Reshaping a minibinder against a bacterial response regulator

A glycine sits on the helix at the center of this site, and its lack of a side chain leaves a hollow among valines, leucines and a histidine. The target is a bacterial DNA-binding response regulator, and the binder is a helical miniprotein of 94 residues.

Target sequence: MPKLRILIADDHEVVRHGLRVLLESRPGWEVCGEAADGWEAVSKVSDLKPDIVALDIGMPNLNGLDAARQILRRAPHQKILFMTIYESEQVIRAVRETGARGLILKSDAARELMNAVEALQHNSTFFSTRVAQTCFSTSLRGRHRSNGKDVLTRRERQVVQLLAEGKSTKEVALILQLSVKTAETHRSNIMGKLGLHSISEVVLYAVRNNIVQALSPSAPALNLEDQPSDDDEIPTSTAAASGASLAE

Starting binder: SKKEDLRELFRMMKPEVRKFIRAFRRAGGDRRAVARVFRRYERTPAVQIFLMLVPALFGDPRNRVFRPDDFDELGVSRRDLRDIYDAMERRYRQ

Folding the sequences together gives this model.
């Protein structure tokens, strides 16, 4: 009898390993692949054609919402179960707009994961009780809507995410397989389109629009607060040295 | 094998799970203190997975996939597991 084939996409190895152990404890279920970011998830859906994708939202390089959009554009019937720590109405609504078949909160996954996968296996949807209550309340009070128009293109969202994650323009070019000049053009167009004047404003835009997720107001700046103003790892001149501090 | 996979999983999660257990014990059953412990670890991947495994011992029989002995590697007592499970149930229902 054919097994239910599940792809796991989460950026933490211990989570992927734990989900594999848990899911494969059920006879007839197997984890056919794992992905550590949204790009790998999109690629592996194409290569492996899993029955269900268990997808985290807050992944590096390509977040889970944008990964799901790409997957479902090519395979509209792909069953996607989101797993997230984020409970905001905005995130929940964004998940529903993707066409995903399920959403559970990671805090509730202990109770709901196996039931959610089983529901999707049998062509049902699964939205946890707390998620359903949030969606119902939003529906009754009127709706937040995108006006049906996304300000940024898909490629522009990818560039924004990488910039907000601290990637240089050169790194963006490498990751997206673009020339550096093309990546610079995208950055310039995005800044102009959004009226943004600094990377800090790009980060704020990305957080507000669920392109990246903040741990706390200060967490994305862990190393930014400690970025060398001076002195840390790079003494400019030791007694040994050459020492032109270089004008940049 | 399944046993090797489970042992590796527990090895990976053990340092953070042990920190969580100590904090949970220190909370002494006080409801607000317990809530603070769960919030402190809610973004800790090893603890997220640990909490997904706990109901496999206690809750719905359909979800019982592990035995208490499977958790011996983590150094977590059955009483700890029960208390954690009860606390999870209270949080789920709020």

The structures and binding effects here, however plausible, are computed rather than measured.

At the outset, binder Leu9 on helix 1 and Ile49 on helix 3 meet that glycine, target Gly18, while binder helix 5 lies against target Arg111 and Glu112. Each design mutates the best binder so far, the incumbent, and is compared with it.

Mutating leucine 51 to valine, asparagine 63 to glutamine and arginine 91 to proline appears to impair predicted binding. The original residues only graze the target, but the binder shifts, its Pro55 leaving target Ala110 and its Tyr92 no longer resting on target Asp108 and Arg111. Proline may distort helix 5 beside Tyr92, though its effect is not isolated.

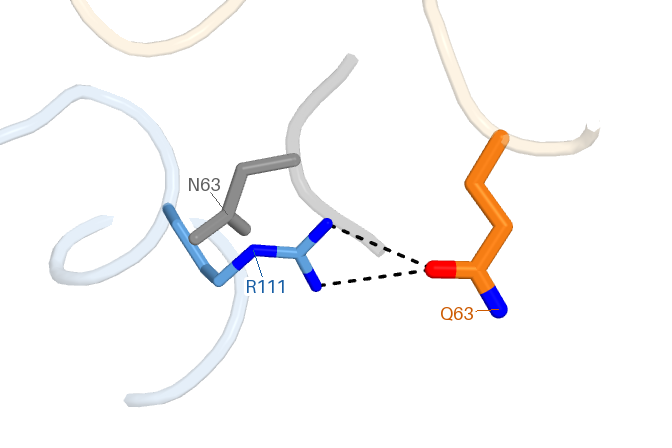
Asparagine 63 to glutamine near target Arg111, with the old binder laid onto the new pose, the old side chain gray, the new one orange and the target blue. Dashes in these pictures mark polar contacts in a single prediction; the discussion ignores those that don't recur across predictions.

Changing isoleucine 49 to leucine and leucine 53 to glutamate hurts predicted binding badly. No reliable pose emerges. In the incumbent, these helix 3 residues cover target Val15, Gly18 and Leu22. Burying a carboxylate against Leu22 would probably be costly, and the altered branching at 49 may also fit poorly.

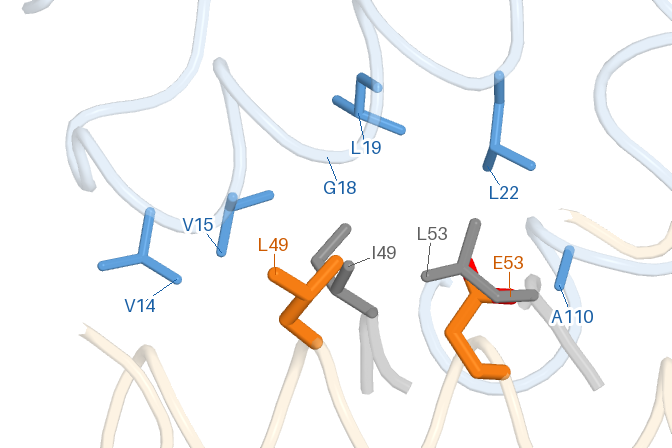
Isoleucine 49 to leucine and leucine 53 to glutamate, with target Val15, Gly18 and Leu22.

As for glutamate 8 to glutamine, methionine 52 to asparagine and phenylalanine 66 to valine, the binder ends up binding far worse in the prediction. Its Asn52 hydrogen-bonds to the target backbone at Lys106, Ala109 and Ala110, but gives up methionine's contact with target Met83. Binder Val66 falls short of target Val21 and Leu22, and Gln8 only brushes target His17. The hydrogen bonds apparently cannot repay the lost packing.

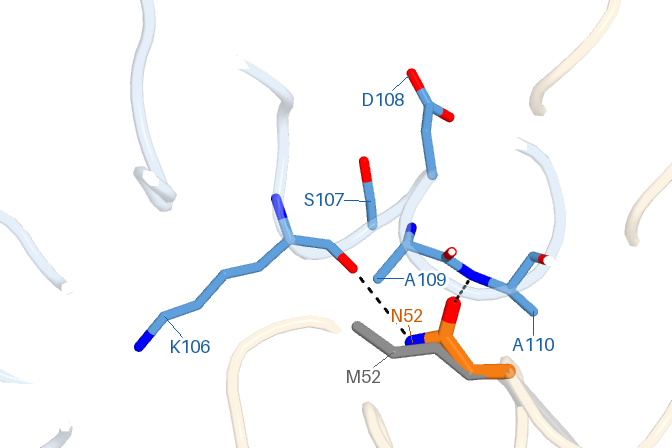
Methionine 52 to asparagine, superposed, beside target Lys106 through Ala110.

Mutating valine 65 to tyrosine leaves a stronger predicted binder. This loop position lies against target Ser25 both before and after, but the pose moves and binder Ala46 settles onto target Val14. The broad ring may seat the loop better, although the contacts offer only a partial explanation. This design becomes the incumbent.

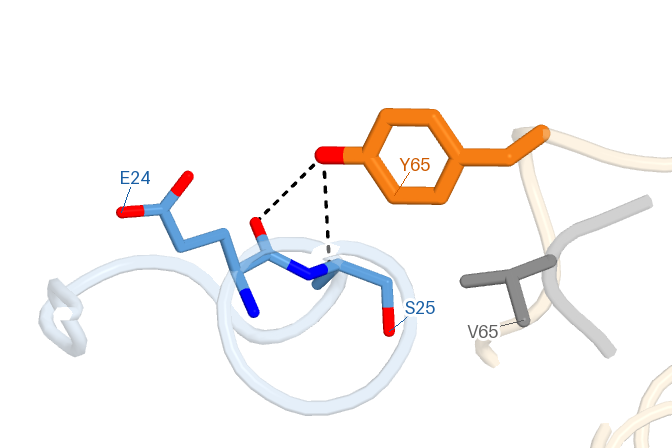
Valine 65 to tyrosine, superposed, beside target Glu24 and Ser25.

Mutating aspartate 5 to arginine, phenylalanine 66 to tyrosine and methionine 88 to glutamine appears to improve predicted binding. On helix 1, position 5 trades a backbone hydrogen bond to target His17 for packing along target Val21 and Arg20, despite the like charge. Binder Tyr66 firms up a contact with Val21 that had become marginal, while position 88 still just skims target Ala110. Elsewhere, binder Ile49 reaches target Leu19 and binder Arg40 forms a salt bridge with target Asp232. Fuller coverage of the central helix may explain the gain, and all three mutations carry forward.

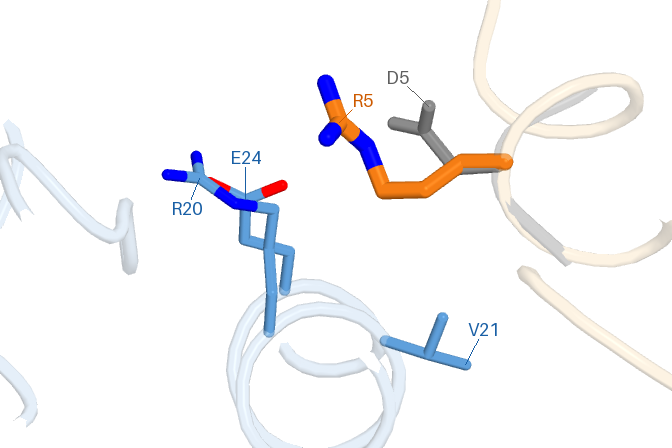
Aspartate 5 to arginine, superposed, with target Arg20, Val21 and Glu24.

Changing threonine 44 and alanine 56 both to asparagine is neutral for predicted binding. Loop position 44 stays clear of the target, and Asn56 on helix 3 merely grazes target Leu22. A shift in pose gains a hydrogen bond to the backbone of target Leu215 but costs contacts that include the Asp232 salt bridge. The incumbent stands.

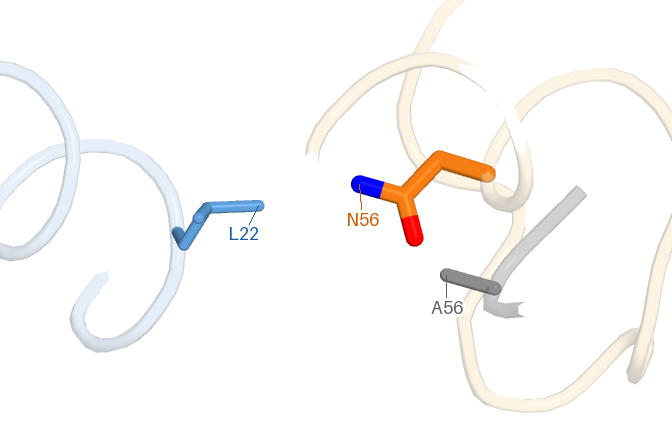
Alanine 56 to asparagine beside target Leu22.

With glutamate 16 to aspartate and alanine 46 to serine, the binder is expected to bind about as well as before. Position 16 on helix 1 has no lasting partner, and either residue at 46 only brushes target Val14. A new salt bridge from binder Arg62 to target Glu118 brings no evident benefit, and neither mutation is kept.

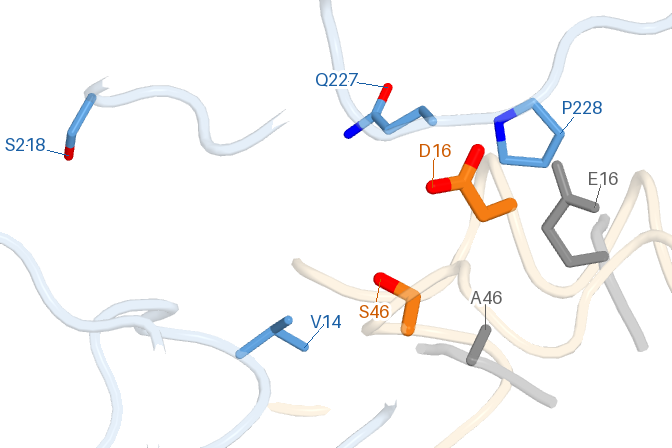
Alanine 46 to serine and glutamate 16 to aspartate, with target Val14, Ser218, Gln227 and Pro228.

Mutating proline 55 to valine and alanine 56 to asparagine gives a stronger binder in the model. Val55 keeps proline's contact with target Ala110 and extends to Arg111. Asn56, where alanine had no steady partner, lies on target Leu22 and hydrogen-bonds to target Ser25, which the binder's loop also engages through Asn63 and the backbone of Arg64. The same asparagine brought no gain alongside Asn44, so removing proline from helix 3 may help position it, though valine is never tested alone. Both mutations enter the incumbent.

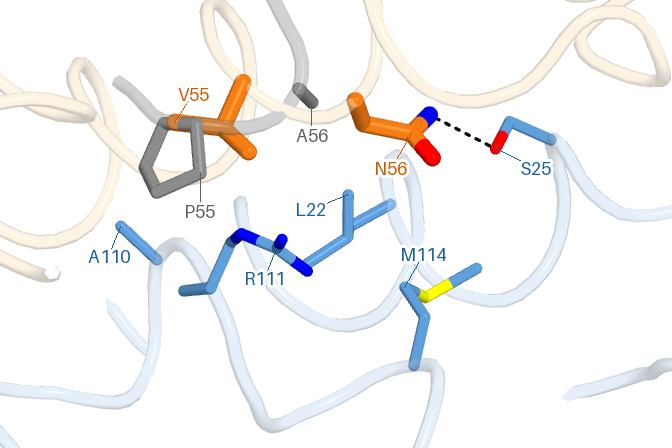
Proline 55 to valine and alanine 56 to asparagine, with target Leu22, Ser25, Ala110 and Arg111.

Mutating lysine 19 to arginine and alanine 46 to serine appears to have no effect on predicted binding. Position 19 on helix 1 remains out of contact, and serine meets target Val14 as lightly as alanine does. The incumbent stays.

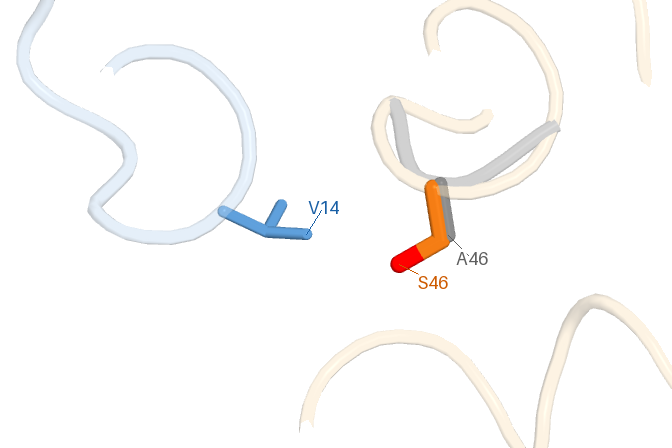
Alanine 46 to serine beside target Val14.

Changing lysine 2 to asparagine, proline 45 to isoleucine and arginine 91 to threonine hurts computed binding. Ile45, at the start of helix 3, keeps proline's contact with target His12, and positions 2 and 91 lose only glancing contacts. The cost seems indirect, since binder Ile49 leaves target Leu19 and binder Tyr92 loses its packing against target Asp108 and its hydrogen bond to Glu112.

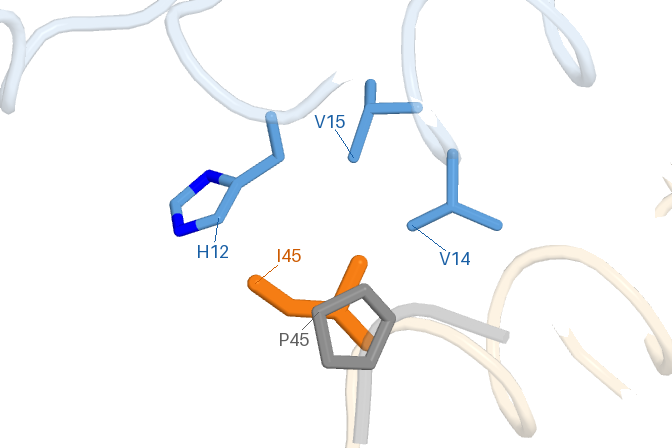
Proline 45 to isoleucine with target His12, Val14 and Val15.

As for arginine 31 to proline, modelled binding ends up about the same. Proline is usually a risk in a helix, but neither residue at this helix 2 position holds on to the target. The mutation is not kept.

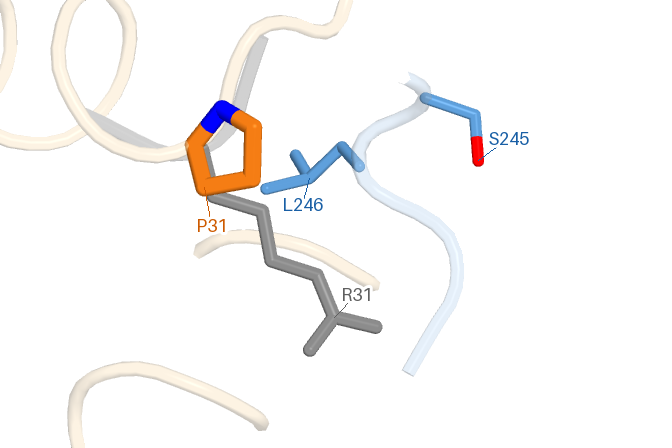
Arginine 31 to proline, superposed, with target Ser245 and Leu246.

Mutating glutamate 16 to aspartate alone leaves an equally good predicted binder. Neither acid engages the target. The backbone hydrogen bond from binder Arg64 to target Ser25 disappears, which suggests it is dispensable. The incumbent is unchanged.

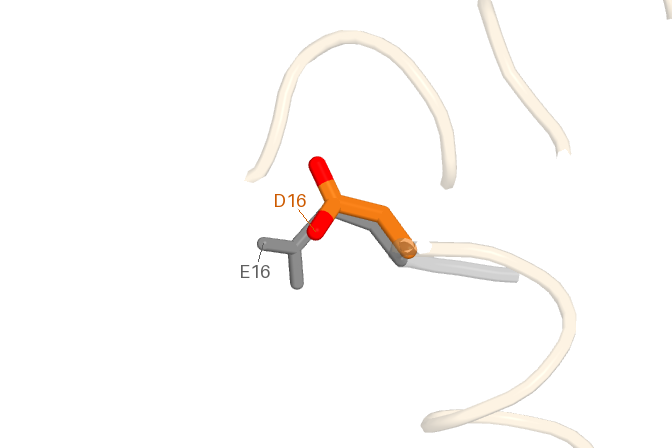
Glutamate 16 to aspartate, with no target residue near enough to draw.

Mutating proline 45 to isoleucine, tyrosine 65 to phenylalanine and glutamate 89 to serine appears to impair predicted binding. On helix 5, Ser89 reduces a salt bridge with target Arg111 to a hydrogen bond, and in the loop Phe65 loses tyrosine's contact with target Glu24. Ile45 keeps target His12 and adds Ser218, yet binder Ile49 again leaves target Leu19. That recurrence casts suspicion on Ile45, though any of the three could contribute.

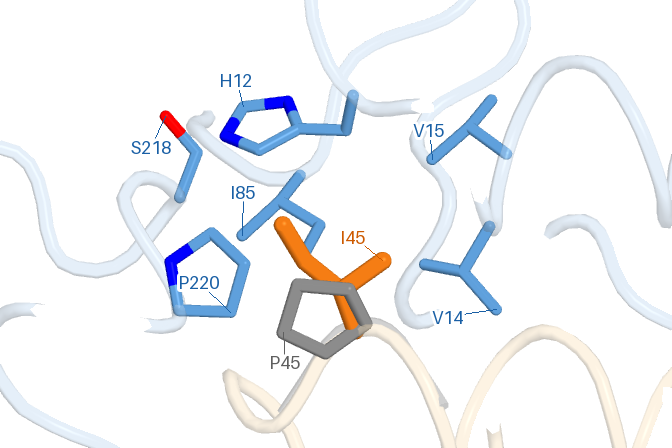
Proline 45 to isoleucine, superposed, with target His12, Val14, Ile85 and Ser218.

Changing asparagine 56 to aspartate, aspartate 60 to asparagine and arginine 93 to asparagine is neutral for computed binding. Asp56 stays on target Leu22 without the hydrogen bond to Ser25, and loop residue 60 loses its salt bridge to target Arg26. However, binder Arg62 no longer crowds Arg26, and Asn93 removes a positive charge near target Arg111. Lost attraction and relieved repulsion may cancel. The incumbent holds.

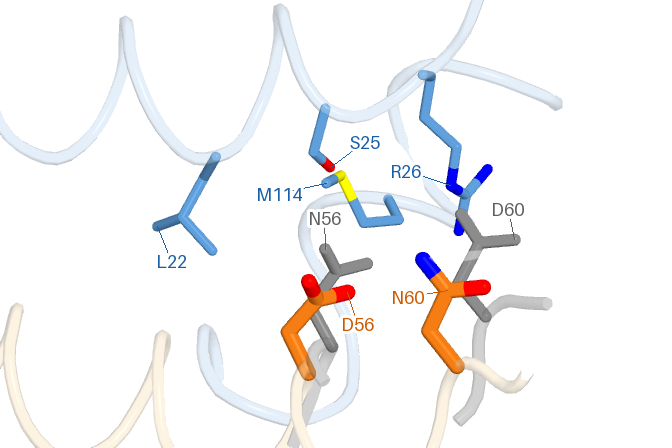
Asparagine 56 to aspartate and aspartate 60 to asparagine, with target Leu22, Ser25 and Arg26.

With isoleucine 49 to tryptophan, aspartate 60 to tyrosine and arginine 64 to tyrosine, the binder is predicted to bind far worse. It cannot be placed with confidence, so we have only the old contacts to go on. Binder Ile49 fits among target Val15, Gly18 and Leu19, where an indole is probably too large, and the loop mutations also remove the acid that pairs with target Arg26.

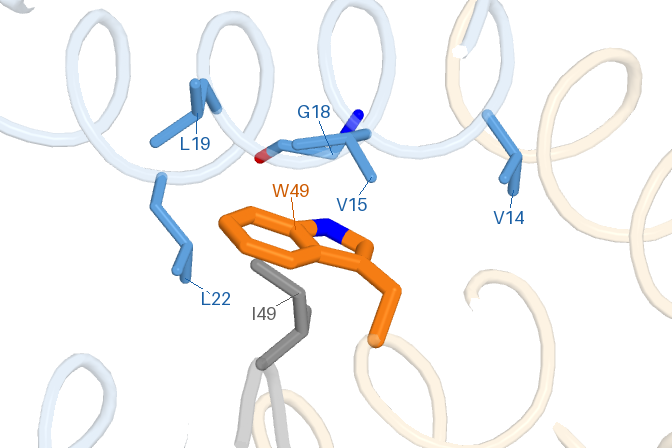
Isoleucine 49 to tryptophan with target Val15, Gly18, Leu19 and Leu22.

Mutating leucine 9 to histidine, isoleucine 49 to leucine and tyrosine 66 to leucine leaves a much weaker predicted binder. Again the pose is uncertain. Polar histidine replaces the leucine covering target His17, Gly18 and Val21, while position 66 loses its ring against Val21. Both designs containing Leu49 fare very badly, but neither isolates it.

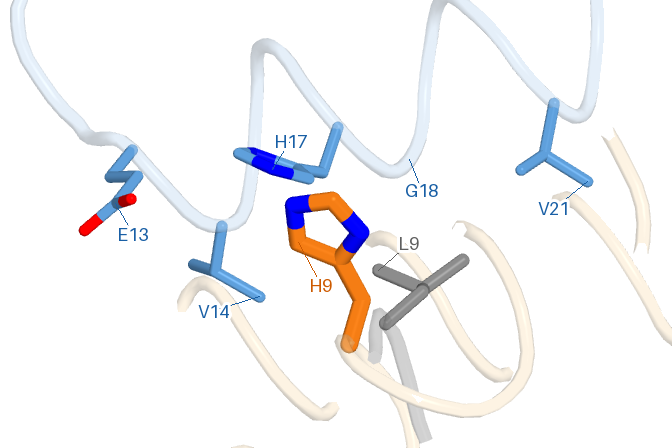
Leucine 9 to histidine, laid onto the incumbent's pose, with target His17, Gly18 and Val21.

The best design overall carries aspartate 5 to arginine, proline 55 to valine, alanine 56 to asparagine, valine 65 to tyrosine, phenylalanine 66 to tyrosine and methionine 88 to glutamine. It is predicted to bind far better than the start, with a confidently modelled interface.

Final binder: SKKERLRELFRMMKPEVRKFIRAFRRAGGDRRAVARVFRRYERTPAVQIFLMLVVNLFGDPRNRYYRPDDFDELGVSRRDLRDIYDAQERRYRQ

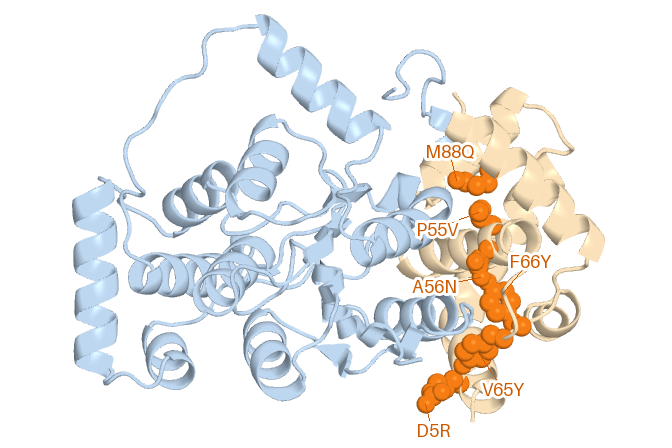
The final complex, with the target pale blue, the binder pale orange and the side chains that differ from the start as orange spheres.

The predictions favor a binder that covers target Gly18 and its hydrophobic neighbors with medium-sized nonpolar side chains, here Leu9, Met12, Ile49, Met52 and Leu53. At the rim they favor binder Tyr65 across target Val21, Glu24 and Ser25, the only gain traced to a single mutation. Binder Arg5 and Tyr66 along the same target helix are favored as part of a group, as are Val55 against target Ala110 and Arg111 and a polar Asn56 facing target Ser25. On helix 5, the models support keeping an acid at 89 for target Arg111 and a tyrosine at 92 for target Asp108 and Glu112.

Binder positions 16, 19, 31, 44 and 46 seem indifferent to the changes tried. Judging from combined mutations, the predictions argue against polar or charged residues in the hydrophobic center, a bulkier or differently branched residue at 49, loss of the ring at 66, isoleucine at 45 and proline at 91.